# Sequence Changes at the Interface Between a Helical Minibinder and an Enterobacterales Immunity Protein

## The starting pose

The target was an immunity protein from Enterobacterales, possibly one domain of a longer chain. Immunity proteins typically protect bacteria from toxins. Structures and outcomes alike were computed, not measured: the effect of each mutation was read from how a structure prediction model scored the interface.

Target sequence: MERIDKNKFKVMLRDESIDDLLTILAPRMPLHRLDPLMIRSRKENITNTELIESFDKLYKAGILITGENGQVAKGPNWDEPEFIKSGKYN

The starting design was a 65-residue helical minibinder.

Starting binder sequence: MTLEELKALPNPTLAQVEAFKEEAKAEIKRNPGKSYKQNAGAYKKFFYAPRLIRLVKERDAAAAQ

This is the structural model for those sequences.
Amino acid sequence: MERIDKNKFKVMLRDESIDDLLTILAPRMPLHRLDPLMIRSRKENITNTELIESFDKLYKAGILITGENGQVAKGPNWDEPEFIKSGKYN
Amino acid sequence: MTLEELKALPNPTLAQVEAFKEEAKAEIKRNPGKSYKQNAGAYKKFFYAPRLIRLVKERDAAAAQ
Repeated sequence: MERIDKNKFKVMLRDESIDDLLTILAPRMPLHRLDPLMIRSRKENITNTELIESFDKLYKAGILITGENGQVAKGPNWDEPEFIKSGKYN
Repeated sequence: MTLEELKALPNPTLAQVEAFKEEAKAEIKRNPGKSYKQNAGAYKKFFYAPRLIRLVKERDAAAAQ
């Protein structure tokens, strides 16, 4: 996800699953910026429950881990979401 | 239980650490109007617990060998 124009980025945030968005974005930006970005970008606000359940699922799957400084980082089973692999927003 | 109390346990069981995570998760769910920043304590617990769960599993696996 090297370069996505601003309008396509907004569409991505609006339309892709919470699981896929967290997979690609959580390792790339701090949680205090990610949380409001995702909540504001959706047709309906993401609930705390949806956010936490998605993180919990991704942690259990080994897709995300907590790094030494408390940051969310790529886990051992991390892989690009399908929407990235397919070039949907290129 | 606080995060500091959990860290101070000399030999926590996997069940204790998983229960700690589930309690933090429940607290976040009970406060749907609070952002990450407004409920940082519960989120800190939630994100720390998986790290400790991994360490406890590694300890237990090593002890079983």

In the predicted complex, helix 2, helix 3 and the loop between them faced the target. On helix 2, the binder's Lys21, Lys25 and Lys29 formed salt bridges with the target's acidic Glu53 and Asp56, while Ile28 packed against target Ile52. In the loop, the backbones of Pro32 and Lys34 hydrogen-bonded to target Asn48. On helix 3, Tyr36 lay against target Leu31, His32 and Asp35. Farther along, Tyr43, Phe46 and Phe47 covered a largely greasy surface that included target Ile52, Phe55, Tyr59 and Val72, and Pro50 rested on Tyr59.

Each round below mutated the parent, meaning the best design so far.

## The start of helix 3

The first round tested Y36W, at the start of helix 3. The mutant was a better predicted binder and became the parent. Tyr36 had packed against target Leu31, His32 and Asp35, with a backbone hydrogen bond to Asp35. Trp36 kept that bond and the packing on His32, but not the other two packing contacts. Elsewhere, the binder's Tyr43 gained packing on Asn48 and Arg51 gained packing on Glu68, while Pro32 lost its backbone bond to Asn48. Tryptophan's larger aromatic surface may suit the site beside His32, though the local contacts alone do not account for the gain.

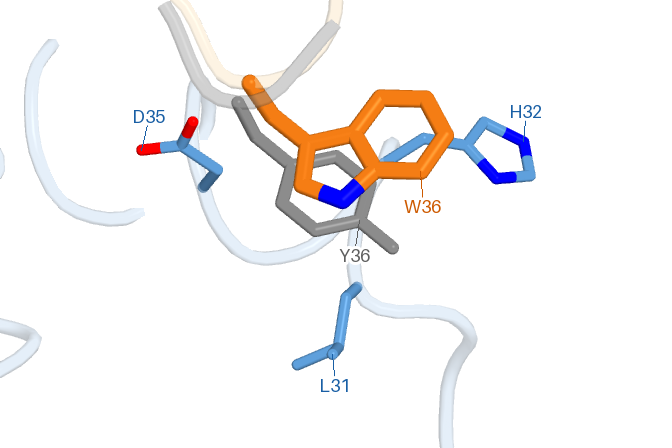
Close-up of Y36W, with the old side chain in gray, the new one in orange and target residues Leu31, His32 and Asp35 in blue. Here and below, any dashes link polar atoms that lie close in one sampled model; the text counts only contacts that most of the models share.

## The lysines of helix 2

K21D came next, reversing a charge on helix 2. It was predicted to destabilize the complex severely, and the parent stayed. Lys21 had formed a salt bridge with target Asp56, despite lying near the like-charged Lys60. Asp21 instead placed a negative charge close to Asp56. The binder's Lys25 also lost its salt bridge with Glu53, and Phe46 its packing on Asp56. Repulsion between acids is the likely reason.

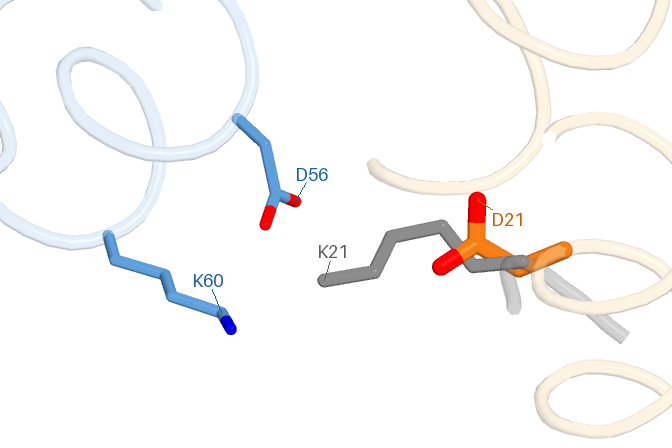
Close-up of K21D near target residues Asp56 and Lys60.

One turn along the helix, K25G removed a side chain altogether. This mutant was inferior by the score and was not carried forward. Lys25 had packed on target Ile52 and formed salt bridges with both Glu53 and Asp56; Gly25 made only slight contact with Ile52. The binder's Tyr43 also lost its packing on Asn48. The loss probably reflects the missing positive charge, since glycine has nothing with which to answer two acids.

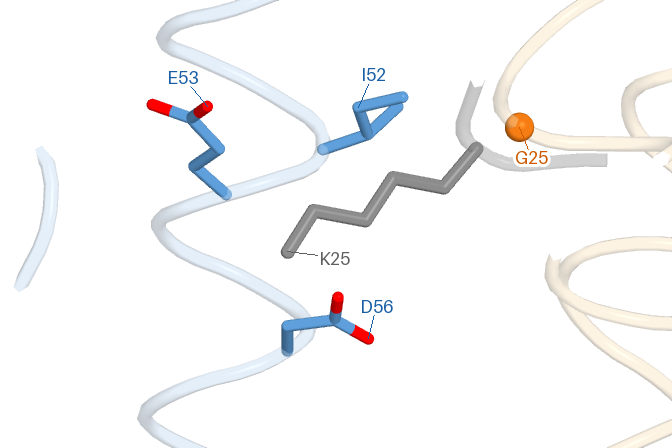
Close-up of K25G near target residues Ile52, Glu53 and Asp56.

## The face shared by helices 2 and 3

The following round combined I28L/Y43V/F46D. The triple mutant was a far poorer predicted binder, so the parent was retained. In the parent, Ile28 packed on target Ile52; Tyr43 packed on Asn48 and Ile52 and hydrogen-bonded to Asn48; Phe46 packed on Ile52, Phe55 and Asp56. The model could not place the mutant with confidence, so its new contacts cannot be read. An acid at position 46, close to Asp56, may have contributed, but the three mutations were not separated.

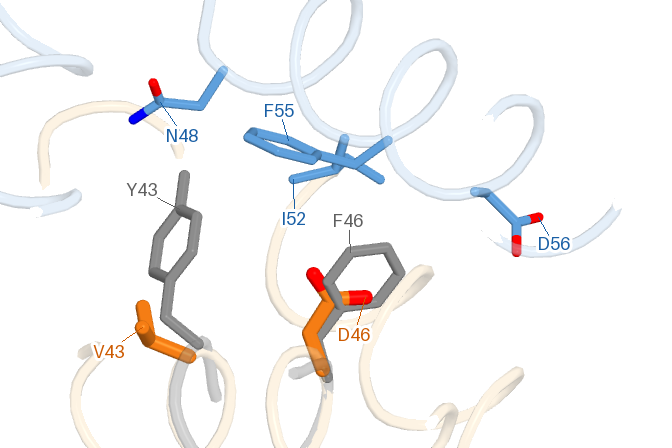
Close-up of Y43V and F46D, laid onto the parent's pose, near target residues Asn48, Ile52, Phe55 and Asp56.

Another triple, K34H/Y43D/R51E, spanned the loop and both ends of the helix 3 contact surface. By the score it was inferior to the parent, which remained in place. Lys34's backbone bond to target Asn48 gave way to slight contact by His34 with Asp35 and Asn48. Asp43 had no steady contact where Tyr43 had packed and hydrogen-bonded. Glu51 only grazed Thr66, whereas Arg51 had packed on Glu68. New packing by the binder's Ile28 on Asn48, and by Trp36 on Leu51 and Ile52, did not compensate. Losing tyrosine's aromatic surface is one plausible cause among the three changes.

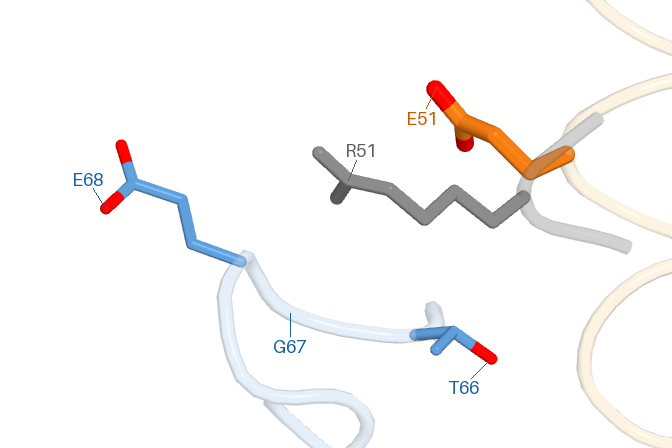
Close-up of R51E near target residues Thr66, Gly67 and Glu68.

F46M then tested position 46 alone. It was predicted to destabilize the complex strongly, and the parent was kept. Phe46 had packed on target Ile52, Phe55 and Asp56; with methionine there, the model found no reliable placement. Methionine is hydrophobic but not aromatic, so greasiness alone was apparently not enough, and the flat ring seems to matter.

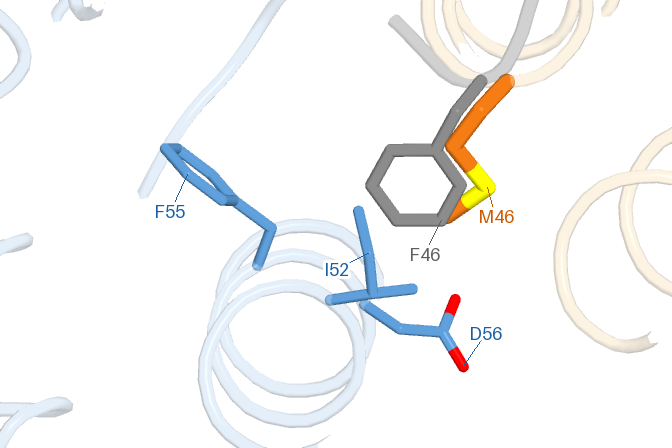
Close-up of F46M near target residues Ile52, Phe55 and Asp56.

K25L/K29A/F47E changed two helix 2 lysines and a helix 3 aromatic together. The result was a much poorer predicted binder, and it was set aside. Lys25 and Lys29 had both formed salt bridges with target Glu53, and Lys25 another with Asp56. Phe47 had packed on Leu31, Phe55, Tyr59 and Val72, with a backbone bond to Thr66. No trustworthy pose emerged for the mutant. Removing two positive charges and putting a charged group on a greasy patch would both be expected to hurt, but their shares are unknown.

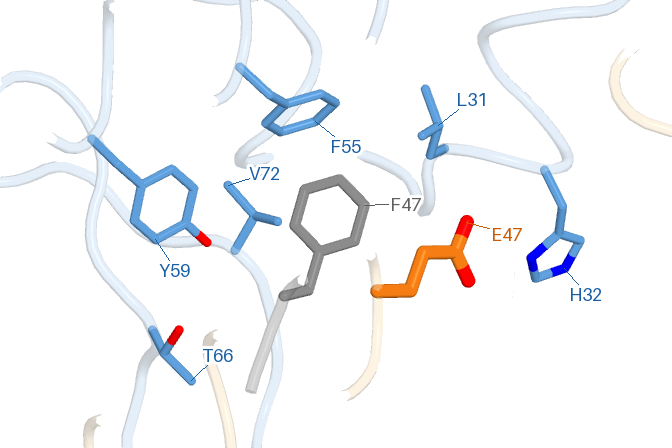
Close-up of F47E near target residues Leu31, His32, Phe55, Tyr59, Thr66 and Val72.

With I28M/F46N/F47I, three hydrophobic positions changed at once. The mutant scored as far inferior, leaving the parent unchanged. Ile28 had packed on target Ile52, while Phe46 and Phe47 together had covered Ile52, Phe55, Tyr59 and neighboring residues. Again the model offered no dependable placement. The loss of both aromatic rings is a reasonable suspect, although this round cannot single out any one mutation.

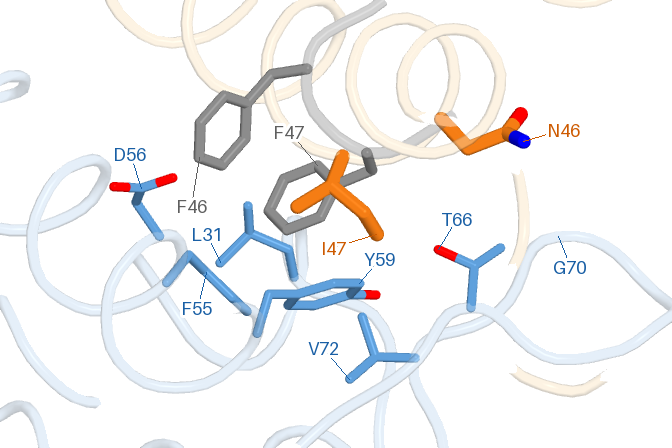
Close-up of F46N and F47I near target residues Leu31, Phe55, Asp56, Tyr59, Thr66, Gly70 and Val72.

Y43D, seen earlier in a triple, was now tested by itself. Alone it was a far poorer predicted binder, and the parent stood. Tyr43's hydrogen bond to target Asn48 and its packing on Asn48 and Ile52 disappeared, and Asp43 held no steady contact. The binder's Ile28 gained packing on Asn48. A small charged side chain is a poor substitute for an aromatic one beside Ile52. Why the triple containing this mutation suffered less is not explained by the contacts.

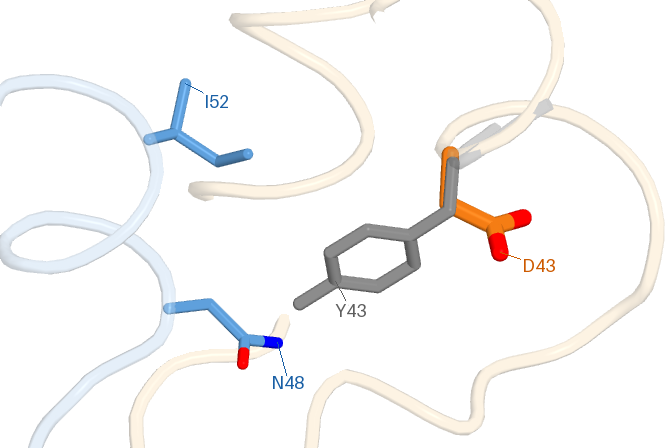
Close-up of Y43D near target residues Asn48 and Ile52.

## The connecting loop and its neighbors

P32M altered the loop between helices 2 and 3. It was predicted to bind about as well as the parent, which was retained. Pro32 had packed on target Thr47; Met32 made no steady contact. Around it, the backbones of the binder's Ile28, Asn31 and Gly33 gained hydrogen bonds to Asn48. Lys34 lost its backbone bond to Asn48, Trp36 its backbone bond to Asp35, and Tyr43 its hydrogen bond to Asn48. These gains and losses may roughly have cancelled.

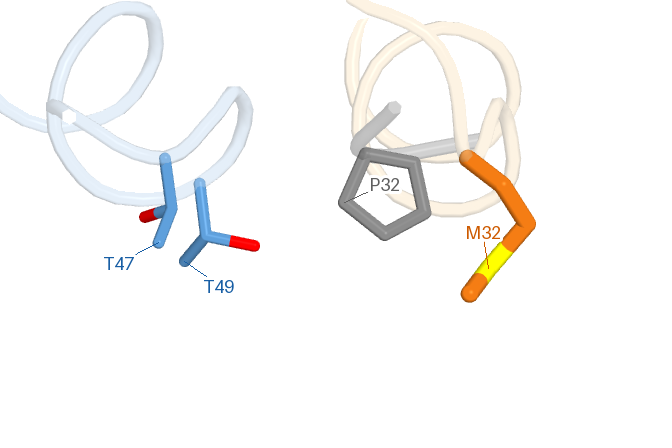
Close-up of P32M near target residues Thr47 and Thr49.

Nearby, S35G trimmed a loop side chain to a hydrogen. The mutant was superior by the score and became the new parent. Neither Ser35 nor Gly35 made more than slight contact with target Asp35 and Asn48. The differences lay around them: Pro32 gained a backbone-to-backbone bond with Asn48, Phe47 gained packing on Ile52, and Arg51's side chain bonded to the backbone of Gly67. In exchange, Lys34 lost its backbone bond to Asn48, and Arg51 its packing on Glu68. The smaller residue may have let the loop and helix 3 settle differently.

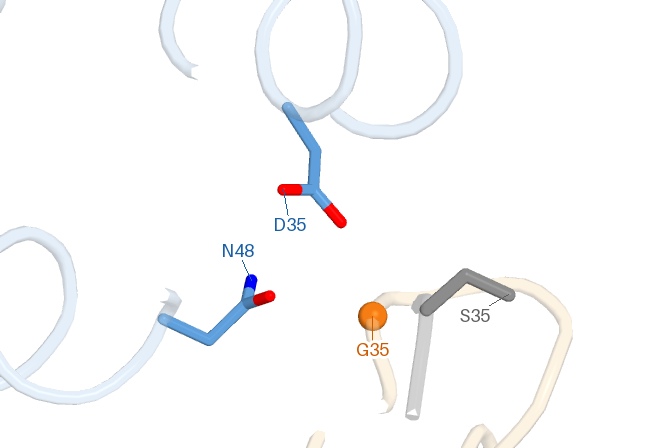
Close-up of S35G near target residues Asp35 and Asn48.

K37S lay just inside helix 3. It was a poorer predicted binder and was not adopted. Neither Lys37 nor Ser37 had a steady target contact, so the site itself offers no direct explanation. Nearby, the binder's Pro32 lost its packing on Thr47 and its bond with Asn48, and Phe47 its packing on Ile52, while Lys34 regained a backbone bond to Asn48. Why a residue pointing away from the target should have this effect remains unclear.

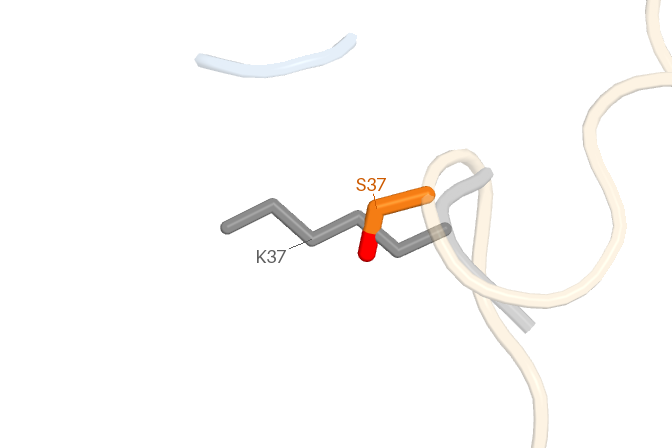
Close-up of K37S, with no target residue close enough to be drawn.

A8N/P32S/P50Y joined changes in helix 1, the loop and helix 3. Together they were predicted to stabilize the complex, and the triple mutant became the parent. Position 8 had no steady target contact before or after. Pro32's packing on target Thr47 and its backbone bond with Asn48 were replaced by side-chain hydrogen bonds from Ser32 to the backbones of Asn48 and Thr49 and to Thr49's side chain. Pro50 had packed only on Tyr59; Tyr50 packed on Asp56 and Tyr59 and hydrogen-bonded to Asp56. Trp36 lost its backbone bond to Asp35, and Phe47 its packing on Ile52. The added polar and aromatic groups plausibly helped, but the round does not show which mutation mattered.

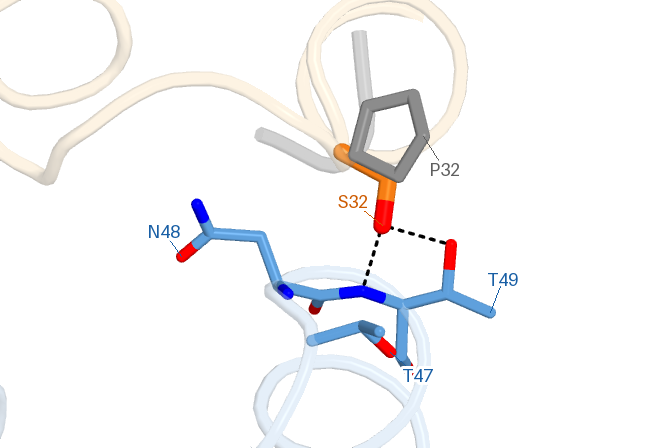
Close-up of P32S near target residues Thr47, Asn48 and Thr49.

## Helix 3 aromatics and the outer side of helix 2

F47W exchanged one aromatic residue for a larger one. The mutant was inferior by the score, and the parent was kept. Trp47 preserved the packing on target Leu31, Tyr59 and Val72 and the backbone bond to Thr66, but lost the packing on Phe55. The binder's Ser32 also lost its bond to the backbone of Asn48. Tryptophan's extra bulk may fit less well here.

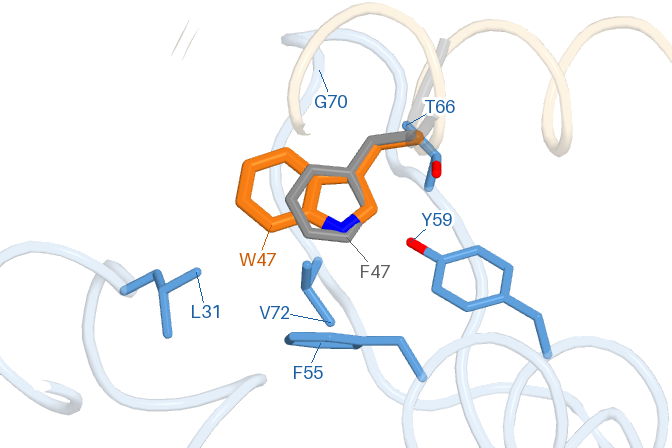
Close-up of F47W near target residues Leu31, Phe55, Tyr59, Thr66, Gly70 and Val72.

N39H/F46N/F47K returned to the same stretch of helix 3. This combination was predicted to destabilize the complex greatly and was rejected. Asn39 had only brushed target Asn48, whereas Phe46 and Phe47 had both packed extensively. The mutant had no confidently predicted pose. Replacing two aromatic residues with polar ones, one of them charged, probably suits a greasy surface badly, though the contributions cannot be divided.

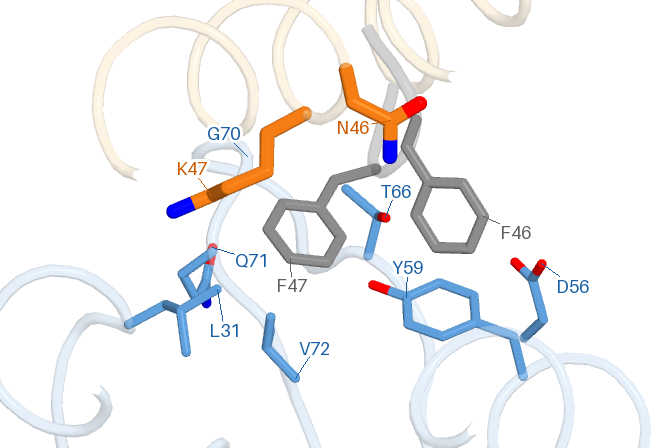
Close-up of F46N and F47K near target residues Leu31, Asp56, Tyr59, Thr66, Gly70, Gln71 and Val72.

E23D shortened an acidic side chain on helix 2. It was neither better nor worse to any meaningful degree as a predicted binder, and the parent was unchanged. Neither Glu23 nor Asp23 had a steady target contact. With the charge preserved and no partner nearby, little change would be expected.

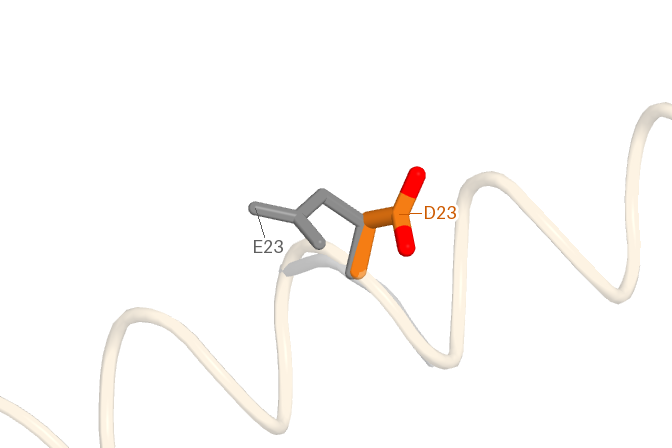
Close-up of E23D, with no target residue close enough to be drawn.

## The final complex

The best design overall was the one carrying A8N/P32S/S35G/Y36W/P50Y, and it was a far better predicted binder than the starting design.

Final binder sequence: MTLEELKNLPNPTLAQVEAFKEEAKAEIKRNSGKGWKQNAGAYKKFFYAYRLIRLVKERDAAAAQ

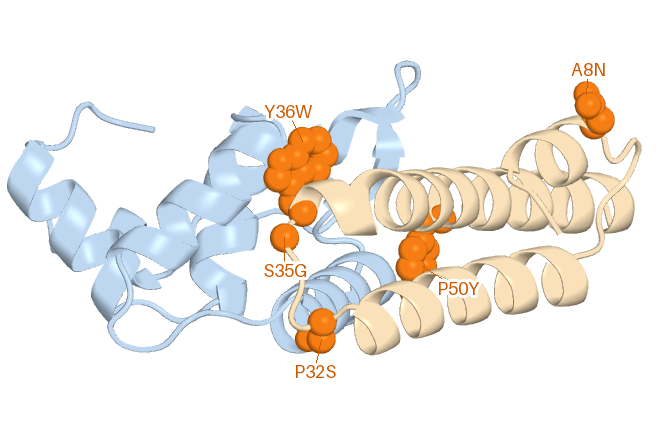
The whole final complex, with the target in pale blue, the binder in pale orange and the side chains that differ from the start as orange spheres.

## What this target wants from a binder

The predictions favored a positively charged helix 2 facing the target's Glu53 and Asp56. Lysine was clearly preferred to aspartate at position 21 and to glycine at position 25. Lys29 made similar contacts, but was only tested in combination. Acidic side chains facing these target acids are best avoided.

On helix 3, the predictions favored aromatic residues against the target's greasy patch. Phenylalanine outperformed methionine at 46 and tryptophan at 47, and polar replacements at either position appeared only in combinations that fared far worse. Position 43 favored tyrosine, which can both pack on Ile52 and hydrogen-bond to Asn48; aspartate there was costly. At 36, beside His32, tryptophan was preferred to tyrosine.

In the loop, glycine was favored at 35. Serine at 32 and tyrosine at 50 made attractive polar contacts with the target, but they arrived together, so their separate worth is unproven. Arg51 reached the backbone around Thr66 and Gly67, and its replacement by glutamate was tested only alongside other changes.

Lack of contact did not guarantee freedom to mutate: position 23 tolerated a conservative change, whereas serine at 37 was unfavorable for reasons the contacts do not reveal.